User: The target is a helix-turn-helix transcriptional regulator from Actinomycetes, possibly just one domain.

Its sequence: MESLGTRAGLSRAAFARRFASVVGEPPLTYLTNWRTATAARLLHRSPAPLSTIAQHTGYTSEFAFAEAFKRHFGSPPGAYRKQLRTAADEPAADEPGASNGR

The starting nanobody: QVQLQESGGGLVQPGGSLRLSCAASGTILSTYLSGWYRQAPGKERELVASIGPGGFTNYAESVEGRFTISRDNVKNTLYLQMNSLKPEDTAMYYCRDFKTKSWGQGTQVTVSS

Co-folded model of the target and the binder:
């Protein structure tokens, strides 16, 4: 980000404004959105460990990954995965389905 | 008191389309993860689609390209647009608010000729 803006002869702020005008969002926001979306797909569709997903999506640590993911999805990545996968073993949120409740 | 009310299910022919709605009260869907699950008779309940507070979506592989989850933040309503429906999509569909771990009552989708 910063070095790319310098190579193009722009200040960091000017590069970010130019990027946002072309891409529709600031550079750091775009990167975070891509990483977070990619991580959610991997958490849902694969058994890969959290450390592997963090590395694959470019986070320097599992902690940084977990903080960013929680900000975007509202839960830590482990809890997110668990909730996505436990349909058979997890009753509906403390209220078992009743026939009249459909 | 959280309430989730699903609607829009019904009987449809293969290849048809339906749009499910989930009107929420007592919670604000835009502040946390929400999604659609489905359960066919004799099968485990499975996640179909989810949408995060930032609008990021995620889909089960079996429905990707055919289903679209969306959220209307003004109406506090979650949607599932289902296209190119197949008999294997026949199930009870449930709305879930992950923040409160709440479920709706479900809406039946039946795909048969």
């Amino acid at each position: 980000m910063e070095s790319l803006g310098t190579r193009a002869g722009l200040s960091r702020a000017a590069f970010a404004r130019r990027f946002a005008s072309v891409v529709g969002e600031p550079p750091l926001t775009y990167l975070t959105n891509w990483r977070t979306a990619t991580a959610a797909r991997l958490l849902h569709r694969s058994p890969a460990p959290l450390s592997t997903i963090a590395q694959h999506t470019g986070y320097t640590s599992e902690f940084a990954f977990a903080e960013a993911f929680k900000r975007h999805f509202g839960s830590p990545p482990g809890a997110y995965r668990k909730q996505l996968r436990t349909a058979a073993d997890e009753p509906a949120a403390d209220e078992p389905g009743a026939s009249n409740g459909r | 008191q959280v309430q989730l009310q699903e609607s829009g299910g019904g009987l449809v022919q293969p290849g048809g389309s339906l749009r499910l709605s989930c009107a929420a009260s007592g919670t604000i869907l835009s502040t946390y993860l929400s999604g659609w699950y489905r359960q066919a008779p004799g099968k485990e309940r499975e996640l179909v689609a989810s949408i995060g507070p930032g609008g990021f979506t995620n889909y089960a592989e079996s429905v990707e390209g055919r289903f679209t989850i969306s959220r209307d933040n003004v109406k506090n309503t979650l949607y599932l647009q289902m296209n190119s429906l197949k008999p294997e999509d026949t199930a009870m569909y449930y709305c879930r608010d992950f923040k409160t771990k709440s479920w709706g009552q479900g809406t039946q989708v039946t795909v048969s000729s």

Where is the site?

Advisor: It is mostly helical. Numbering sequentially along each chain, the binder's CDR1 meets target Gly74 and Tyr80, CDR2 covers His44, His72, Phe73 and Tyr80, and CDR3 reaches Gln83, Leu84 and Glu90. All structures and binding effects here, however plausible, are computed rather than measured.

User: With binder tyrosine 32 to asparagine and lysine 101 to arginine, does it hold on as well?

Advisor: No, it is predicted to hold less well. Tyr32 in CDR1 rests against target Gly74, while Lys101 in CDR3 has no steady partner. The variant cannot be placed reliably, perhaps because the ring is lost.

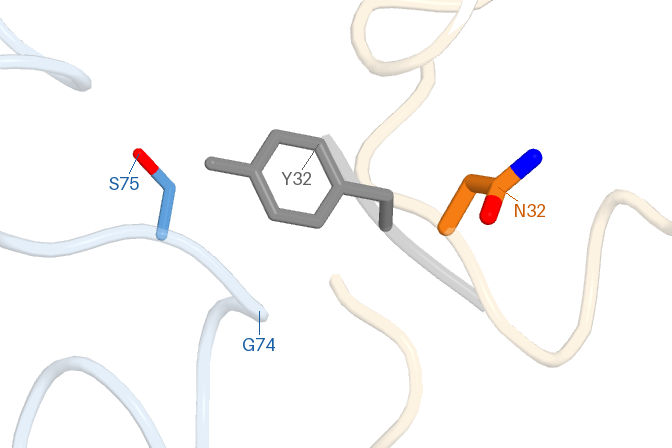
Tyrosine 32 to asparagine, old side chain gray and new orange, with target Gly74 and Ser75 in blue. In every panel, a dashed line is a polar contact in that particular model; some don't hold up in repeat predictions, and the text doesn't count them.

User: Is tyrosine 32 to leucine with phenylalanine 98 to tryptophan stronger or weaker?

Advisor: Weaker in the prediction, with no clear binding position. The original rings meet target Gly74 and, from CDR3, Gln83 and Leu84. Either change of shape could spoil the fit.

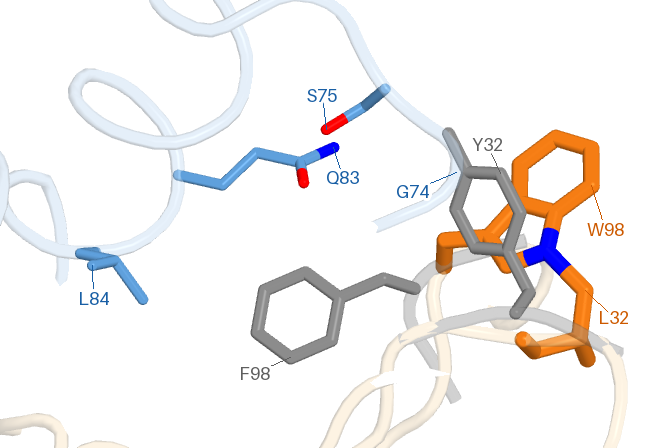
Tyrosine 32 to leucine and phenylalanine 98 to tryptophan, overlaid on the earlier pose near target Gly74 and Leu84.

User: Does lysine for leucine 33, with tyrosine 59 to glycine, destabilize the association?

Advisor: Yes, predicted stability falls, and placement is uncertain. Leu33 in CDR1 lies against target Tyr80, where burying a charge may be costly. Tyr59 in CDR2 only grazes target His44 and Arg45.

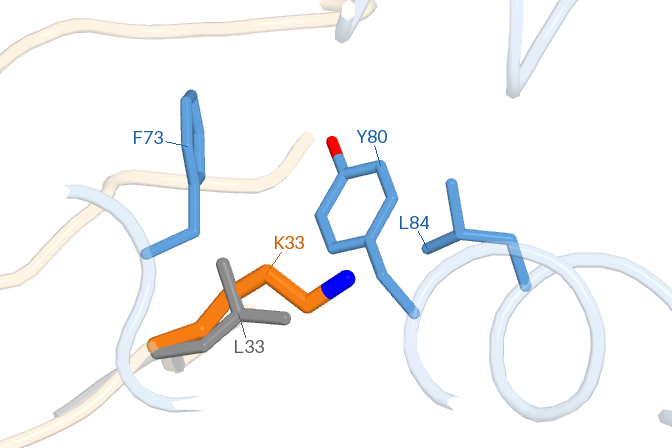
Leucine 33 to lysine, overlaid on the earlier pose near target Tyr80.

User: Does the grip survive phenylalanine 56 to tyrosine with lysine 101 to phenylalanine?

Advisor: It is predicted to loosen. Phe56 in CDR2 touches target Asn33, Ala37, His72 and Phe73. An added hydroxyl might crowd them, but no dependable structure shows which mutation matters.

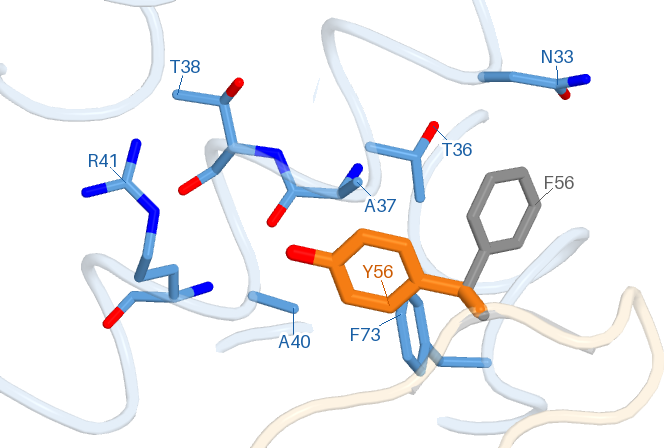
Phenylalanine 56 to tyrosine, overlaid on the earlier pose near target Asn33, Ala37 and Phe73.

User: Is phenylalanine 98 to alanine stronger or weaker?

Advisor: Weaker, as modelled, and without a settled position. A methyl group probably cannot replace the ring's broad contact with target Gln83 and Leu84.

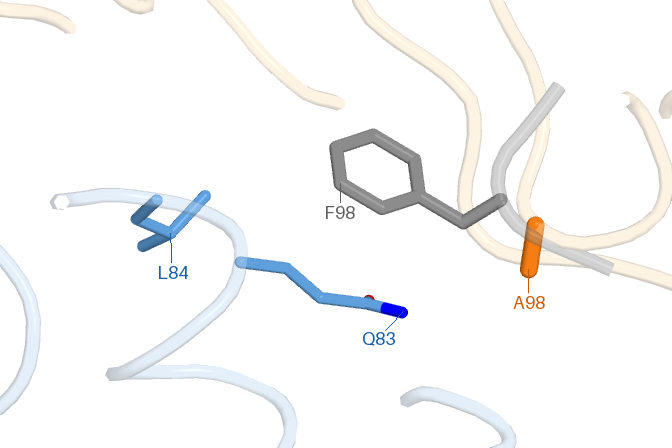
Phenylalanine 98 to alanine, overlaid on the earlier pose near target Gln83 and Leu84.

User: Does asparagine 58 to leucine with lysine 101 to glutamine reduce stability?

Advisor: Yes, the computed association is less stable, its geometry unresolved. Asn58 in CDR2 hydrogen-bonds to target His44 and Tyr80. Leucine's side chain cannot, though the pairing leaves the cause open.

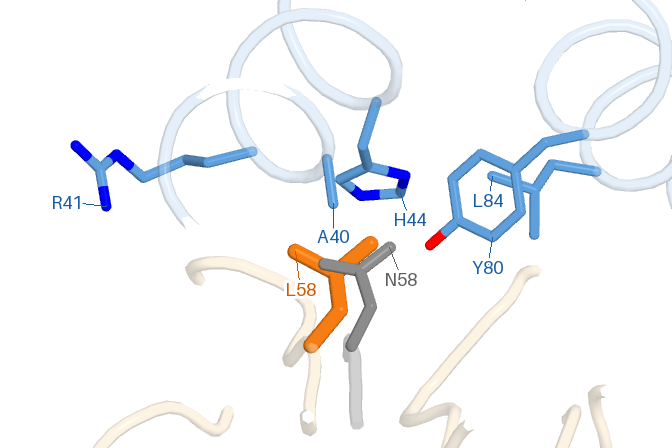
Asparagine 58 to leucine, near target His44 and Tyr80.

User: Does glycine 52 to isoleucine with lysine 101 to threonine hold as well?

Advisor: No, a poorer hold is expected, and no convincing arrangement emerges. Gly52 in CDR2 skims target His72 and Phe73, possibly leaving no room for a branched side chain.

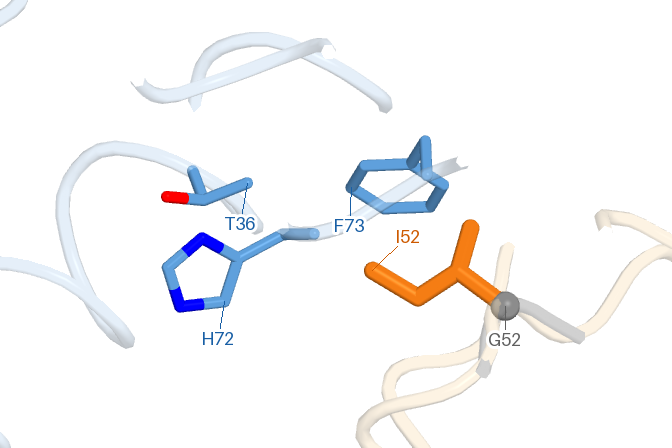
Glycine 52 to isoleucine, overlaid on the earlier pose near target His72 and Phe73.

User: Is leucine 33 to tyrosine stronger or weaker?

Advisor: Predicted weaker. Its contacts are uncertain, but a larger, more polar ring may fit against target Tyr80 less well than leucine.

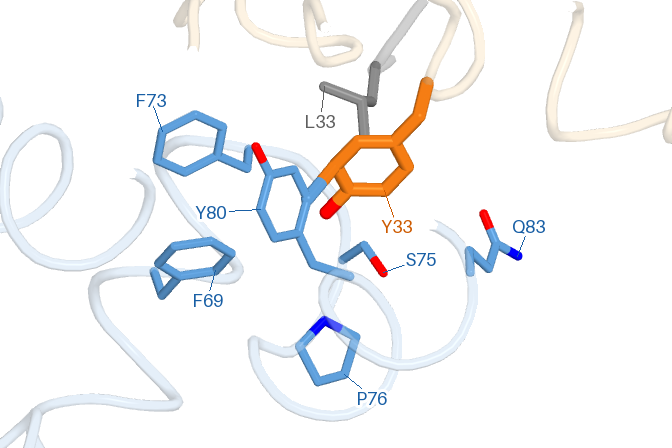
Leucine 33 to tyrosine, near target Phe73 and Tyr80.

User: Does phenylalanine 56 to alanine destabilize the association?

Advisor: No, predicted stability rises, making this variant the incumbent, the design that further mutations build on. Ala56 keeps target His72 and Phe73 but releases Asn33 and Ala37, while binder framework Arg45 gains contact with target Ala92. Less bulk may let the nanobody settle better.

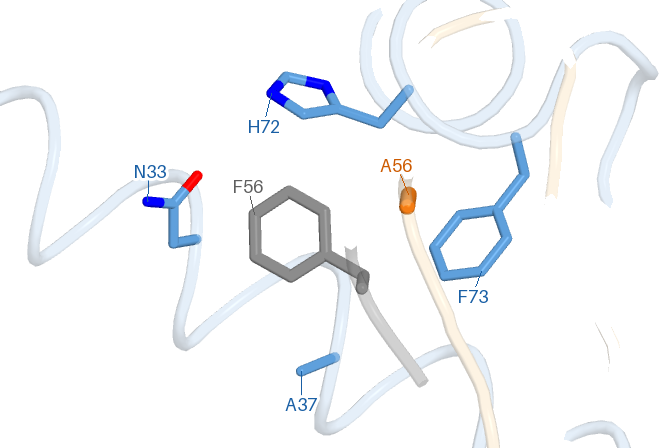
Phenylalanine 56 to alanine, near target Asn33, Ala37, His72 and Phe73.

User: Does leucine 33 to phenylalanine with alanine 56 to valine hold as well?

Advisor: No, its predicted hold is far poorer, with no trustworthy placement. Both add bulk, where Leu33 meets target Tyr80 and Ala56 meets His72 and Phe73, so either could cause crowding.

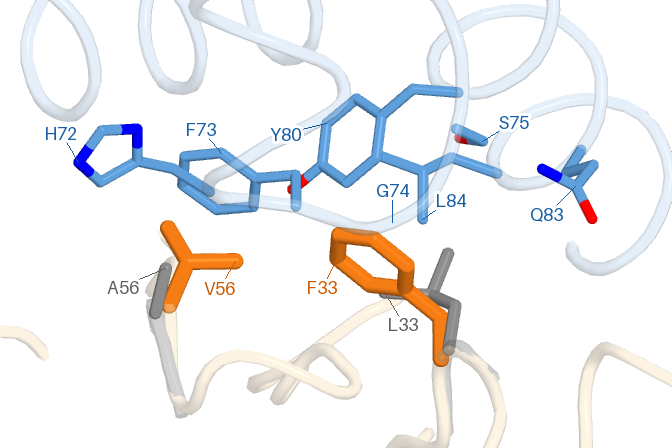
Leucine 33 to phenylalanine and alanine 56 to valine, overlaid on the earlier pose near target Phe73 and Tyr80.

User: Is arginine 96 to glutamine stronger or weaker than the incumbent?

Advisor: Far weaker, by prediction. Arg96 in CDR3 touches target Ala87 and forms a salt bridge with Glu90. With neutral glutamine the complex is poorly defined, suggesting that the charge pair is an anchor.

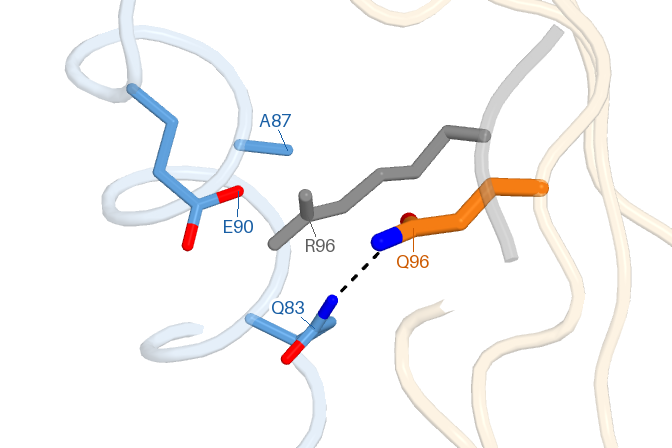
Arginine 96 to glutamine, near target Ala87 and Glu90.

User: Does proline 53 to serine with alanine 56 to tyrosine reduce stability?

Advisor: Yes, the modelled association is less stable. Pro53 in CDR2 sits against target Phe73 and Gly74, which serine merely brushes. Tyr56 hydrogen-bonds to target Asn33, and binder Gly54 gains a backbone bond to target His72. These gains apparently cannot offset losing proline's rigid ring, adding bulk at 56, or both.

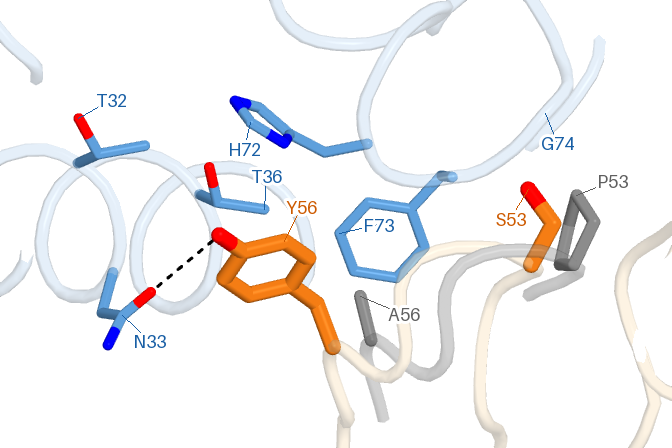
Proline 53 to serine and alanine 56 to tyrosine, near target Asn33, His72 and Phe73.

User: Does asparagine 58 to leucine with tyrosine 59 to glycine hold as well?

Advisor: Yes, it is predicted to hold even better, and becomes the incumbent. Leu58 trades hydrogen bonds to target His44 and Tyr80 for packing against Ala40, Arg41, His44 and Tyr80. Position 59 loses its backbone bond to target Arg45. The contacts do not clearly explain the gain, and each mutation appears in an earlier losing pair.

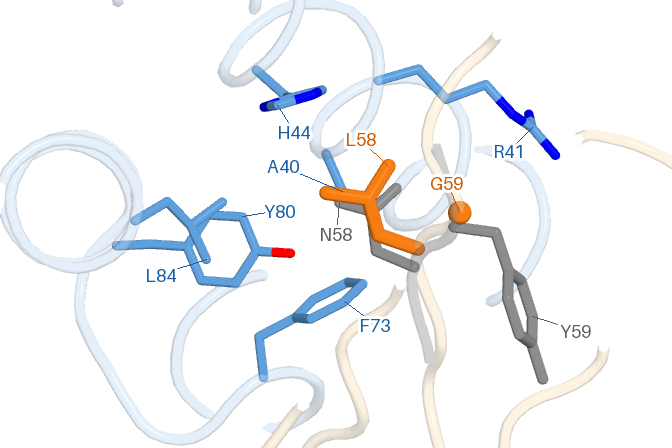
Asparagine 58 to leucine and tyrosine 59 to glycine, near target Ala40, His44 and Tyr80.

User: Is serine 50 to isoleucine with glycine 54 to asparagine stronger or weaker?

Advisor: Stronger, as computed, so both CDR2 mutations carry forward. Ile50 replaces a hydrogen bond to target Tyr80 with hydrophobic contact against Tyr80 and Leu84. Gly54 hardly reaches target His72, whereas Asn54 bonds to Arg71's backbone. Binder Tyr32 and Leu33 gain target Ser75 and Phe73 respectively, though Leu58 loses Tyr80. Either mutation could be responsible.

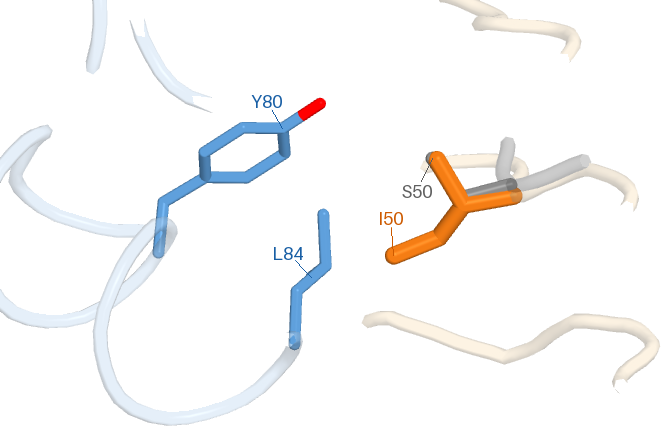
Serine 50 to isoleucine, near target Tyr80 and Leu84.

User: Does alanine 56 to isoleucine destabilize the association?

Advisor: Yes, predicted stability drops. Ile56 adds contact with target Asn33, Thr36 and Ala37, but binder Pro53 loses target Gly74, binder Phe98 loses target Ala87, and binder Glu44 nears the like-charged target Asp89. The bulk seems to shift the whole nanobody.

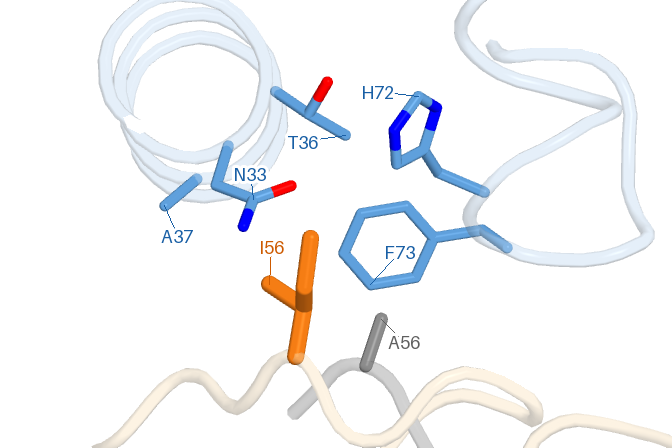
Alanine 56 to isoleucine, near target Asn33, Thr36 and Ala37.

User: Does leucine 58 to valine hold as well?

Advisor: Yes, about as well in the prediction, so the incumbent stays. Valine keeps target Ala40 and Arg41 and swaps His44 for Phe73. Binder Gly59 gains a backbone bond to target Arg45, while the binder's own Arg45 loses one to target Glu90, plausibly an even trade.

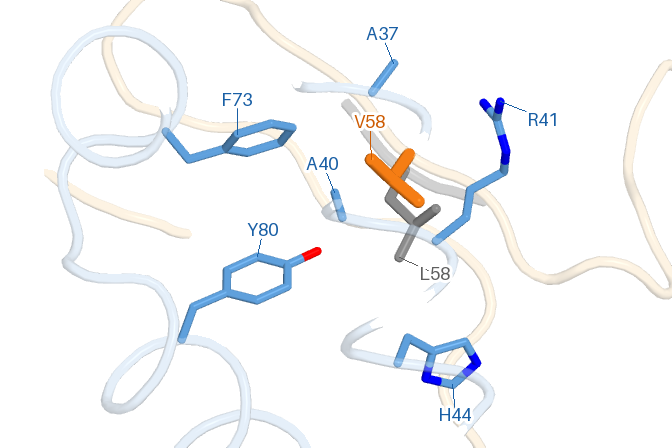
Leucine 58 to valine, near target Ala40, His44 and Phe73.

User: Is leucine 33 to glycine with alanine 56 to phenylalanine stronger or weaker?

Advisor: Much weaker binding is expected, and the orientation is unclear. Glycine removes the side chain touching target Phe73 and Tyr80, while phenylalanine restores bulk beside His72. Both may hurt.

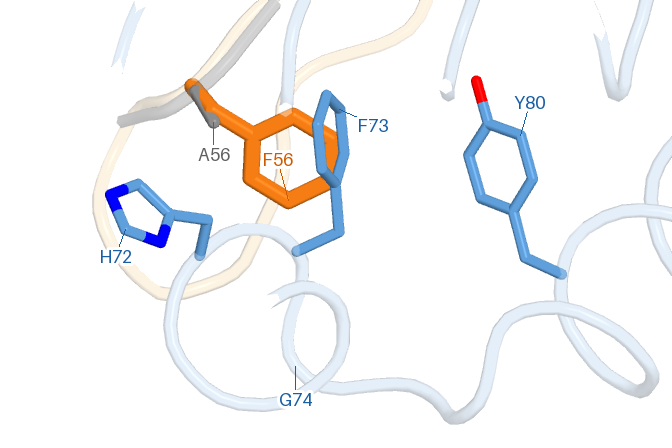
Alanine 56 to phenylalanine, overlaid on the earlier pose near target His72 and Phe73.

User: Does leucine 58 to asparagine reduce stability?

Advisor: No, the modelled association is more stable, and this reversion is kept. Asn58 gives up target Arg41 and His44 but hydrogen-bonds to Tyr80 and Ala40's backbone, while binder Gly59 bonds to target Arg45. With Ile50 present and leucine no longer reaching Tyr80, an amide may suit this spot better.

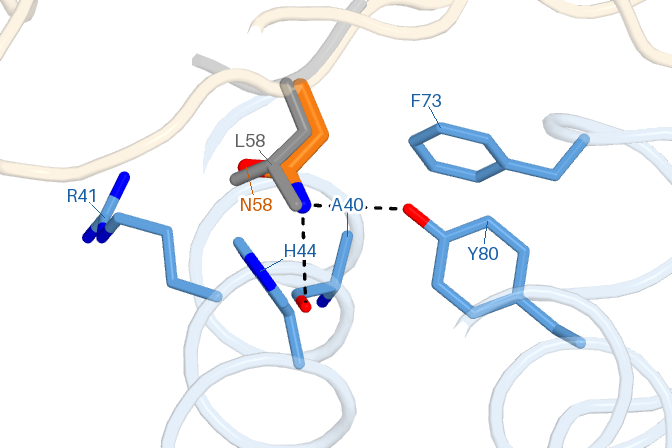
Leucine 58 to asparagine, near target Ala40 and Tyr80.

User: Does glycine 52 to alanine hold as well?

Advisor: No, it is predicted to hold far less well. The methyl presses on target Phe73, which glycine only skims, and binder Pro53 loses Phe73 and Gly74. Binder Asn54 switches its bond from target Arg71 to His72, and binder Glu44 approaches target Asp89. Even one methyl appears to displace the loop.

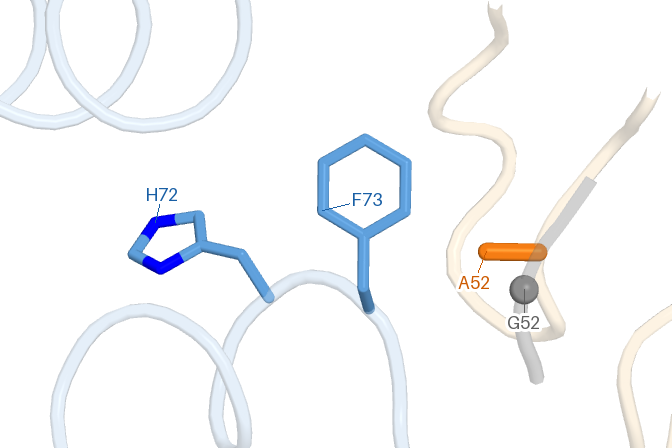
Glycine 52 to alanine, near target His72 and Phe73.

User: Which design is best overall?

Advisor: The incumbent, with serine 50 to isoleucine, glycine 54 to asparagine, phenylalanine 56 to alanine and tyrosine 59 to glycine. It is predicted to bind far better than the start, with a confidently modelled interface.

Its sequence: QVQLQESGGGLVQPGGSLRLSCAASGTILSTYLSGWYRQAPGKERELVAIIGPNGATNGAESVEGRFTISRDNVKNTLYLQMNSLKPEDTAMYYCRDFKTKSWGQGTQVTVSS

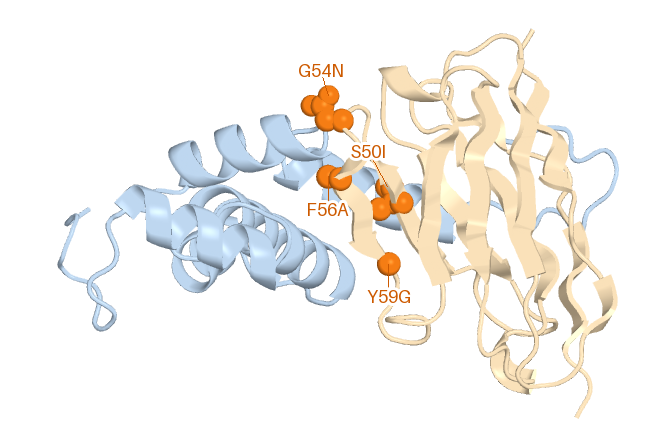
The final complex, target pale blue and binder pale orange, with side chains that differ from the start as orange spheres.

User: What does this target want from a binder?

Advisor: The predictions favor a compact CDR2 against target His72, Phe73 and Gly74, with glycine at 52, alanine at 56 and probably proline at 53. They favor hydrophobic cover from binder Leu33, Ile50 and Phe98 around target Tyr80 and Leu84, and a positive Arg96 opposite target Glu90. Binder Asn54 and Asn58 supply hydrogen bonds, although Ile50, Asn54 and Gly59 are supported only by paired mutations. Binder Tyr32 meets target Ser75 and Gln83, and framework Tyr37, Arg45, Leu47 and Trp103 line the target from Leu84 to Pro91.

The predictions disfavor any side chain tried at 52, bulk at 56, tyrosine at 33, and losing the ring at 98 or the charge at 96. Extra contact at one position seems a poor bargain when it unseats the rest of the interface.